# A nanobody against the thiamine biosynthesis protein ThiS

A leucine on a strand of Bacteroidota ThiS offered the starting nanobody two kinds of contact: a side chain to pack against and a backbone to hydrogen-bond with. All structures and binding outcomes here were computational estimates, and none was measured.

Target sequence: MMMIVFLNNQLINILEGSTIPVLLKTAGIEDIQGTAVAVNNIVISREVRESHVLNDQDKVLVIRAAKGG

Starting nanobody: QVQLVESGGGLVQAGGSLRLSCAASGSIDILNAIGWYRQAPGKQRELVAAIIGDDRLYYADSVKGRFTISRDNAKNTVYLQMNSLKPGDTAVYYCNLNPLLYGENINYWGQGTQVTVSS

Predicted structure:
């Protein structure tokens, strides 16, 4: 079964029961030090992030440290 | 690889209608999410409408009841019927394909088609 989430305002179709790490990998986003993640406007700490199961239509905001360029 | 080409944009008076087309070429999984996004000058790109998998539809609140997304699988084309257009709908409209494949880091975007709604 599939569900949708919104990652930085972009719709992502992903497997139901996916966690934040699975979402980030699917989107090609490295979860490096300095990455902040919020789900439905609630910041998810790095420790909880690894096991946080996403729900359909969750709004995920990922803020990366500006170190890619 | 997939190429997306949008067409159907133009100038229209408020209250009018346009139909946008997004023709996809190459190999695509029809279970992918296909969506229309728009970007007005100085604003972030926003999701307008999407088809997810076989039959799930999504619409932004700002367009519900006015826009209809559909597709023709035989033609590998996605449509956005835009009715009751408002000046606030003025933007470049982009088609996007978000594949389902685990580990695939690919977003396919078209070049965009301009929609201008005059008051």
């Amino acid at each position: 079964m599939m569900m949708i989430v919104f990652l930085n305002n972009q719709l992502i179709n992903i497997l139901e029961g996916s966690t934040i790490p699975v979402l980030l990998k699917t989107a090609g986003i490295e979860d490096i030090q300095g990455t902040a993640v919020a789900v439905n406007n609630i910041v998810i700490s790095r420790e909880v992030r690894e096991s946080h199961v996403l729900n359909d239509q969750d709004k995920v905001l990922v803020i990366r440290a500006a170190k890619g360029g | 690889q997939v190429q997306l080409v949008e067409s159907g944009g133009g100038l229209v008076q408020a209250g009018g209608s346009l139909r946008l087309s997004c023709a996809a070429s190459g190999s695509i999984d029809i279970l992918n999410a296909i969506g229309w996004y728009r970007q007005a000058p100085g604003k972030q790109r926003e999701l307008v409408a999407a088809i997810i998998g076989d039959d799930r539809l999504y619409y932004a609140d700002s367009v519900k009841g006015r826009f209809t997304i559909s597709r023709d699988n035989a033609k590998n084309t996605v449509y956005l019927q835009m009715n009751s257009l408002k000046p606030g709908d003025t933007a470049v409209y982009y088609c996007n394909l978000n594949p389902l494949l685990y580990g695939e880091n690919i977003n396919y975007w078209g070049q965009g088609t301009q929609v201008t709604v005059s008051s």

That leucine, target Leu11, met binder Leu47 and Ile52, while its backbone bonded to binder Tyr37 and Asn98. Numbering runs sequentially along each chain, without an antibody scheme. Each trial modified the incumbent, the best design so far.

## Trial 1: Asn96Leu

Asn96Leu, in CDR3, reduced predicted binding. The asparagine had only grazed target Gln10. The variant could not be placed reliably on the target, so its contacts offered no explanation.

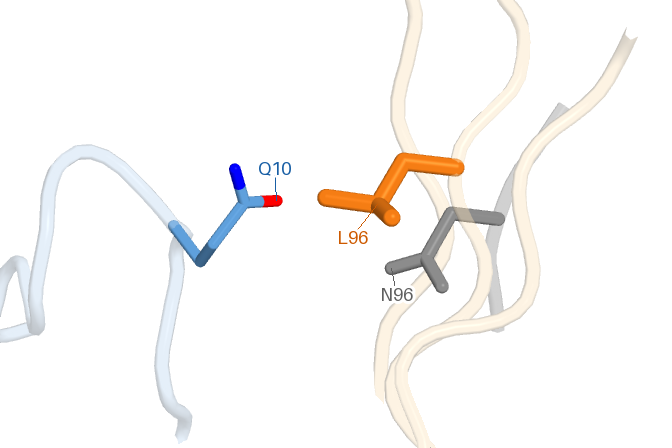
Asn96Leu beside target Gln10, with the old side chain gray, the new one orange and the target blue. Each close-up shows one of several predicted models, with close polar atoms joined by dashes; some don't hold up in repeat predictions, and the text doesn't count them.

## Trial 2: Tyr58Ile

Predicted binding was essentially unchanged by Tyr58Ile in CDR2, and tyrosine stayed. Its ring had rested on target Phe6, whereas isoleucine merely brushed target Gln57. Binder Leu47 lost target Leu11, and binder Asn98 shifted its hydrogen bonding from Leu11 to target Asn13, perhaps compensating.

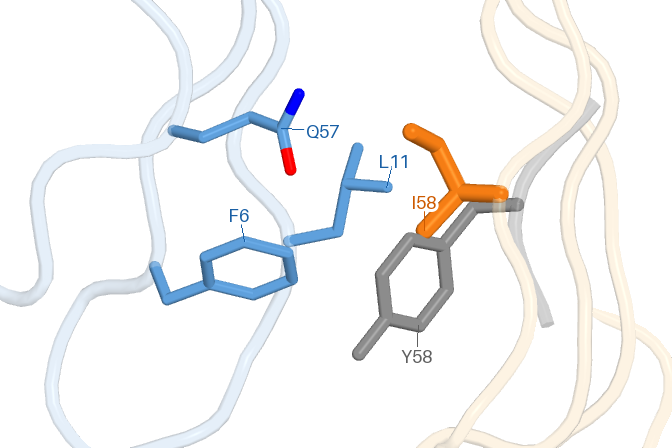
Tyr58Ile with target Phe6, Leu11 and Gln57.

## Trial 3: Ala33Tyr and Tyr102Ala

Together, Ala33Tyr in CDR1 and Tyr102Ala in CDR3 scored below the incumbent. Ala33 had lightly touched target Leu11 and Asn13, and Tyr102 had packed against target Val22. No trustworthy pose emerged, so crowding and lost packing both remained conjectures.

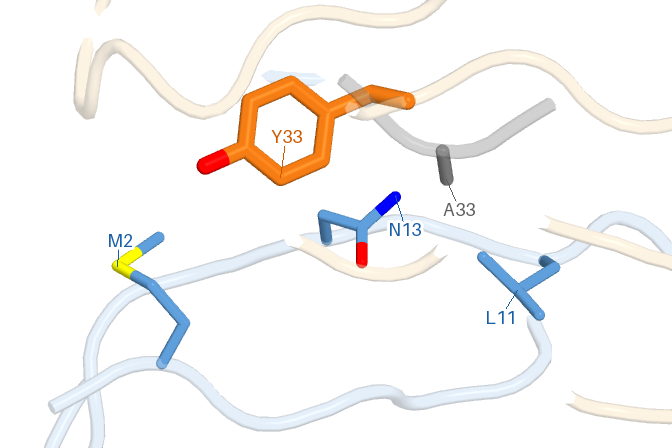
Ala33Tyr with target Met2, Leu11 and Asn13.

## Trial 4: Leu31Asp

The CDR1 replacement Leu31Asp improved predicted binding and was carried forward. Leucine had skimmed target Asn13, whereas aspartate bonded to it through its own backbone. Binder Asn96 also gained a hydrogen bond to target Gln10. The benefit may have come from how the loop settled, since the carboxylate formed no salt bridge.

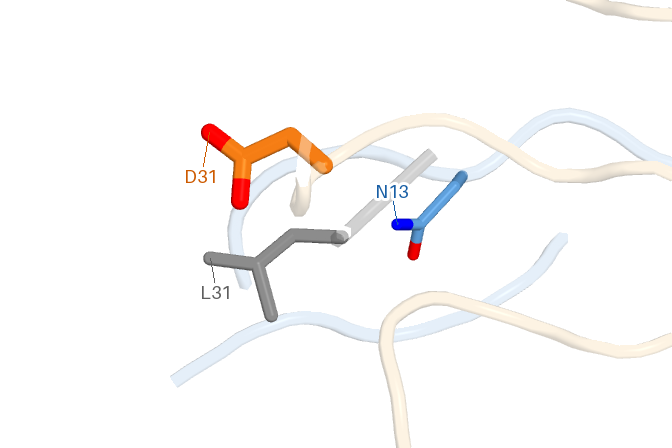
Leu31Asp beside target Asn13.

## Trial 5: Pro99Phe and Glu104Arg

Pro99Phe and Glu104Arg, both in CDR3, scored above the incumbent and were kept. Position 99 had no stable target contact before or after. Arginine bonded to the backbone of target Lys25, where glutamate had only grazed neighboring Thr26.

Binder Asn105 gained packing against target Ile12 and Thr26 and a backbone-to-backbone bond with the latter, although some contacts elsewhere lapsed, including the new Asn96 bond. Closer engagement of the target helix plausibly helped, but neither replacement was tested alone.

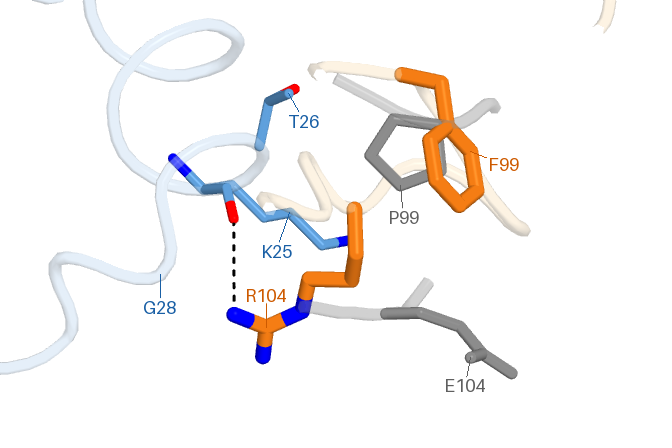
Glu104Arg and Pro99Phe with target Lys25, Thr26 and Gly28, the old binder laid onto the new pose.

## Trial 6: Asn32Tyr

Asn32Tyr in CDR1 left predicted binding about level and was not adopted. A faint contact with target Asn13 disappeared, and the ring found no lasting partner. Binder Arg104 gained a salt bridge to target Glu30 without evident net benefit.

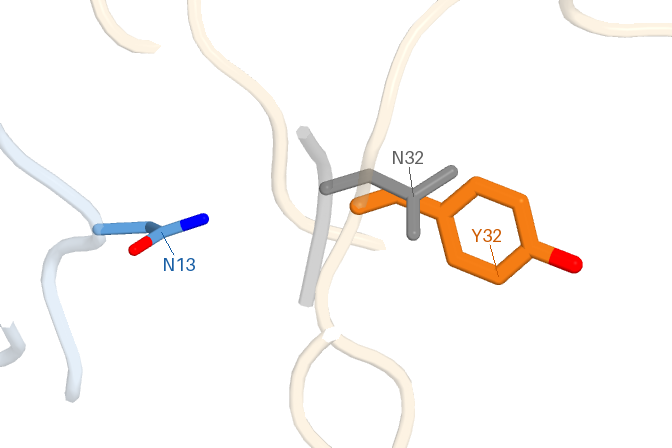
Asn32Tyr beside target Asn13.

## Trial 7: Leu100Ile

With Leu100Ile in CDR3, predicted binding improved, giving a new incumbent. Leucine had loosely touched target Met2, Asn13, Ile14 and Thr26, while isoleucine packed against the last two. Binder Ile52 and Tyr58 also regained packing on target Asn13 and Leu11, respectively. The two side chains are equal in size, so branching nearer the backbone probably fitted this surface better.

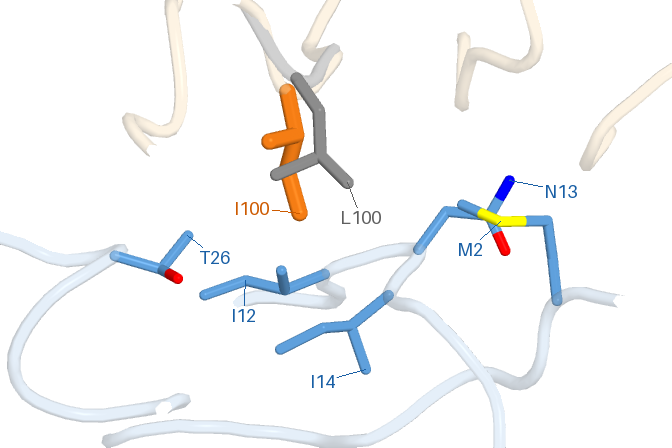
Leu100Ile with target Met2, Ile12, Asn13, Ile14 and Thr26.

## Trial 8: Asn107Glu

Asn107Glu in CDR3 scored below the incumbent. Both side chains hydrogen-bonded to target Gln10, but binder Tyr58 lost its packing on target Leu11, as did binder Ile100 on target Ile14. The longer, charged side chain may have kept its bond at the expense of fit elsewhere.

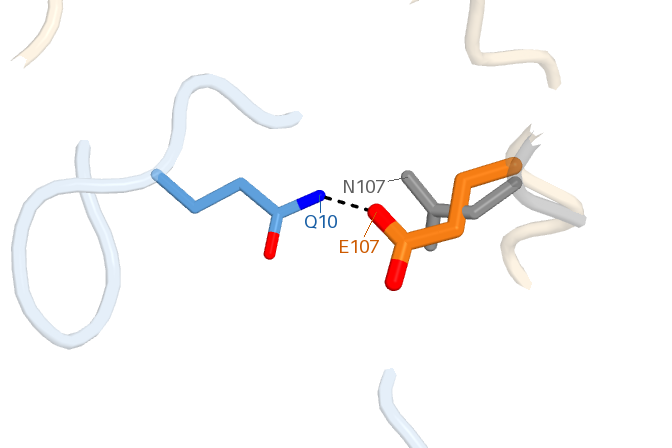
Asn107Glu beside target Gln10.

## Trial 9: Asn105Leu

Predicted binding was improved by Asn105Leu in CDR3, which joined the incumbent. Leucine preserved the backbone bond and packing with target Thr26 and added packing against target Ile12. That bond needed no side-chain amide, which likely freed the position to offer the isoleucine a nonpolar partner.

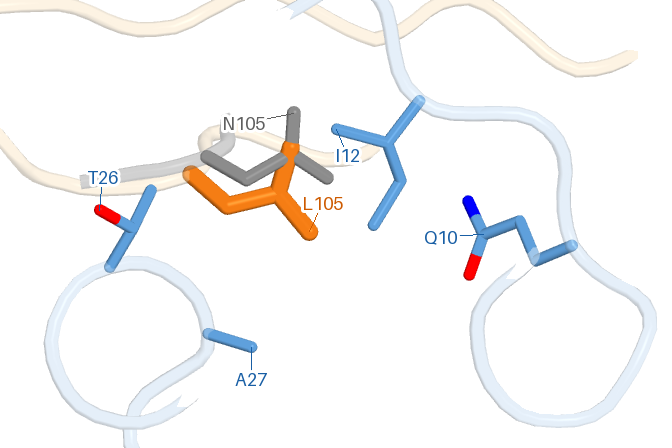
Asn105Leu with target Gln10, Ile12, Thr26 and Ala27.

## Trial 10: Asn96His and Asn107Thr

The CDR3 pair Asn96His and Asn107Thr made no appreciable difference to predicted binding, and the incumbent stood. Histidine turned a glancing contact with target Gln10 into packing and a hydrogen bond, while threonine gave up the bond Asn107 had made there. The effects may have cancelled.

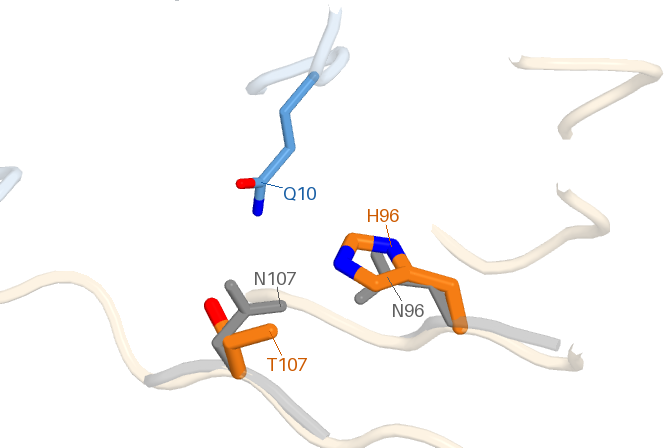
Asn96His and Asn107Thr beside target Gln10.

## Trial 11: Asp31Ala and Asn107His

Combining Asp31Ala in CDR1 with Asn107His in CDR3 reduced predicted binding. Aspartate by then packed against target Met2, a contact alanine lacked, while histidine retained the bond to target Gln10. Binder Asn32 gained contacts with target Asn13, but binder Ile100 lost its packing and Tyr58 slipped off target Leu11. Either replacement could have been responsible.

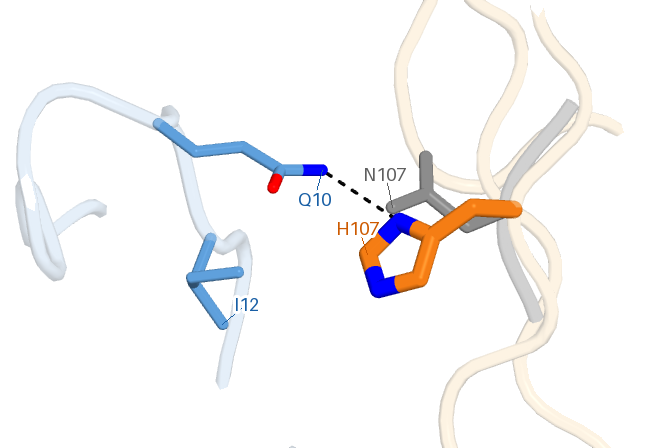
Asn107His with target Gln10 and Ile12.

## Trial 12: Asn98Leu

Asn98Leu in CDR3 scored far below the incumbent. The hydrogen bond to the target Leu11 backbone gave way to packing on target Ile12, and binder Asp31 lost target Met2. A nonpolar side chain probably left the strand's polar backbone unsatisfied.

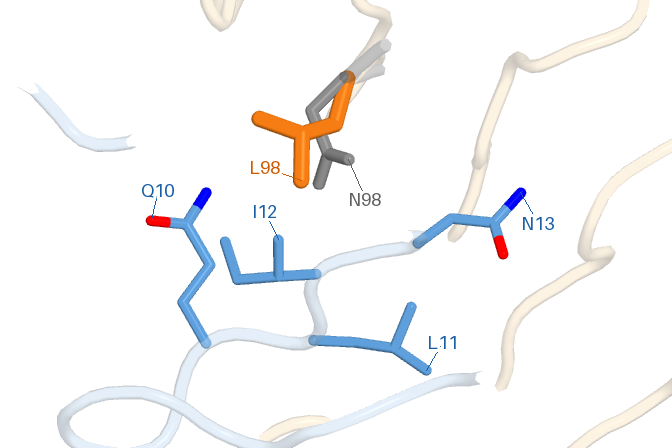
Asn98Leu with target Gln10, Leu11, Ile12 and Asn13.

## Trial 13: Asn98Gln

At the same position, Asn98Gln reduced predicted binding. Glutamine bonded to the backbone of both target Leu11 and Asn13, yet binder Asp31 and Tyr58 lost packing on target Met2 and Leu11, respectively. Its extra methylene may have nudged the partners out of register.

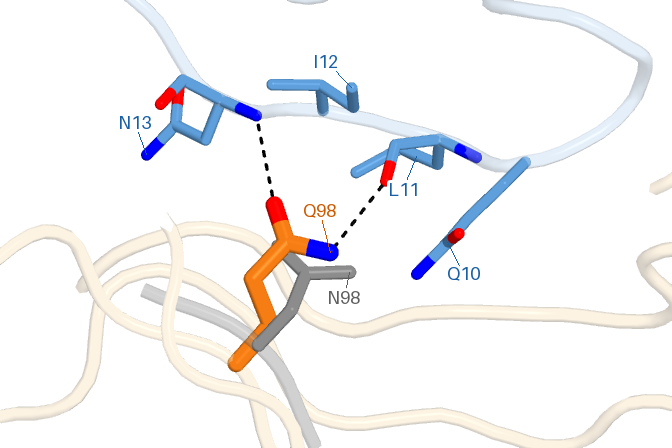
Asn98Gln with target Gln10, Leu11, Ile12 and Asn13.

## Trial 14: Ile100Tyr

Ile100Tyr in CDR3 sharply reduced predicted binding. Tyrosine still lay against target Thr26 but no longer against Ile14. The large ring presumably fitted poorly between strand and helix, although the lost contact alone hardly explained so steep a fall.

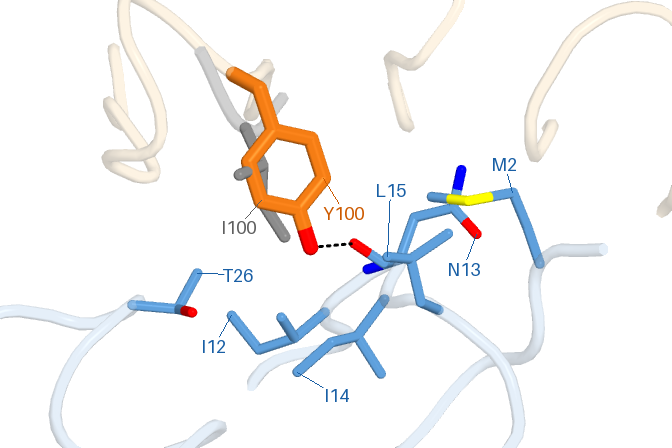
Ile100Tyr with target Met2, Ile12, Asn13, Ile14, Leu15 and Thr26.

## Trial 15: Tyr58Gly

Predicted binding was reduced by Tyr58Gly in CDR2. Packing against target Phe6 and Leu11 vanished, and binder Leu47 also lost Leu11. New contacts from binder Asn96 to target Gln10 and binder Leu105 to target Ala27 did not make up for it. Since isoleucine had been tolerated earlier, bulk or backbone restraint seemed to matter more than aromaticity.

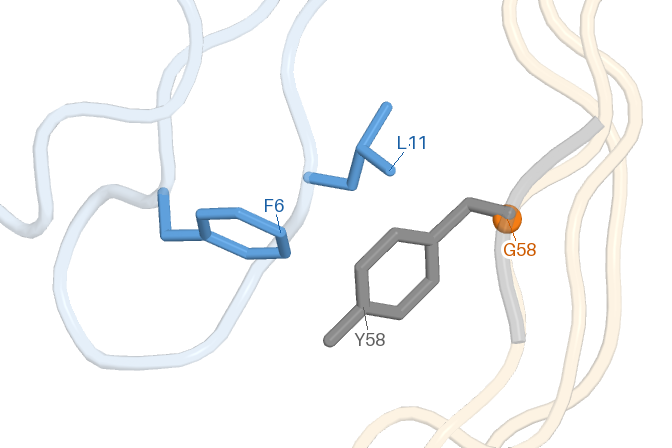
Tyr58Gly with target Phe6 and Leu11.

## Trial 16: Asn98Ile and Arg104Asn

Made together in CDR3, Asn98Ile and Arg104Asn scored below the incumbent. Isoleucine packed against target Gln10 and forfeited the Leu11 backbone bond. Arg104 by then only brushed target Thr26, as did its replacement. Binder Asn96 and Leu105 again picked up target Gln10 and Ala27. The missing backbone bond was a plausible cause, though the pairing prevented attribution.

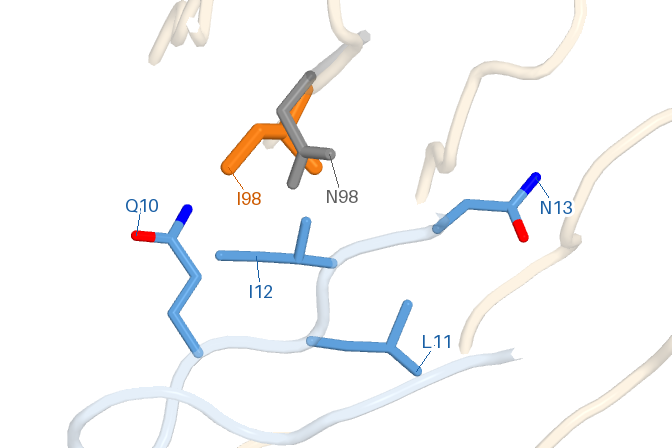
Asn98Ile with target Gln10, Leu11, Ile12 and Asn13.

## The resulting design

The best design came from trial 9 and carried Leu31Asp, Pro99Phe, Leu100Ile, Glu104Arg and Asn105Leu. Its predicted binding was greatly improved over the start, and its interface was modelled with confidence.

Final nanobody: QVQLVESGGGLVQAGGSLRLSCAASGSIDIDNAIGWYRQAPGKQRELVAAIIGDDRLYYADSVKGRFTISRDNAKNTVYLQMNSLKPGDTAVYYCNLNFILYGRLINYWGQGTQVTVSS

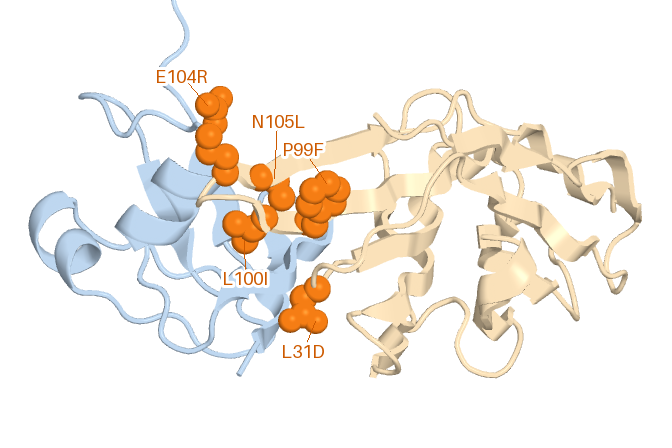
The final complex, with the target pale blue, the binder pale orange and side chains that differ from the start as orange spheres.

## What ThiS wanted from a binder

The predictions favored hydrogen bonds along the target strand from Gln10 to Asn13, flanked by nonpolar packing. Binder Tyr37 and Asn98 held the Leu11 backbone, and the short amide at 98 outscored every alternative tried. Binder Asn107 supplied a small, neutral partner for target Gln10.

On one flank, binder Leu47, Ile52 and Tyr58 covered target Ile4, Phe6 and Leu11, with binder Arg56 bridging to target Asp56. Of these, only position 58 was varied, and it appeared to need a substantial side chain. On the other flank, the predictions favored aliphatic residues: Ile100 against target Ile14 and Thr26, and Leu105 against target Ile12 and Thr26. Aspartate was preferred to leucine at binder position 31, while Phe99 and Arg104 were supported only as a pair.

The predictions disfavored a nonpolar or longer side chain at 98, tyrosine at 100, glycine at 58, glutamate at 107 and, with no reliable pose to explain it, leucine at 96. An added hydrogen bond was no assurance of better predicted binding, particularly when the surrounding packing loosened.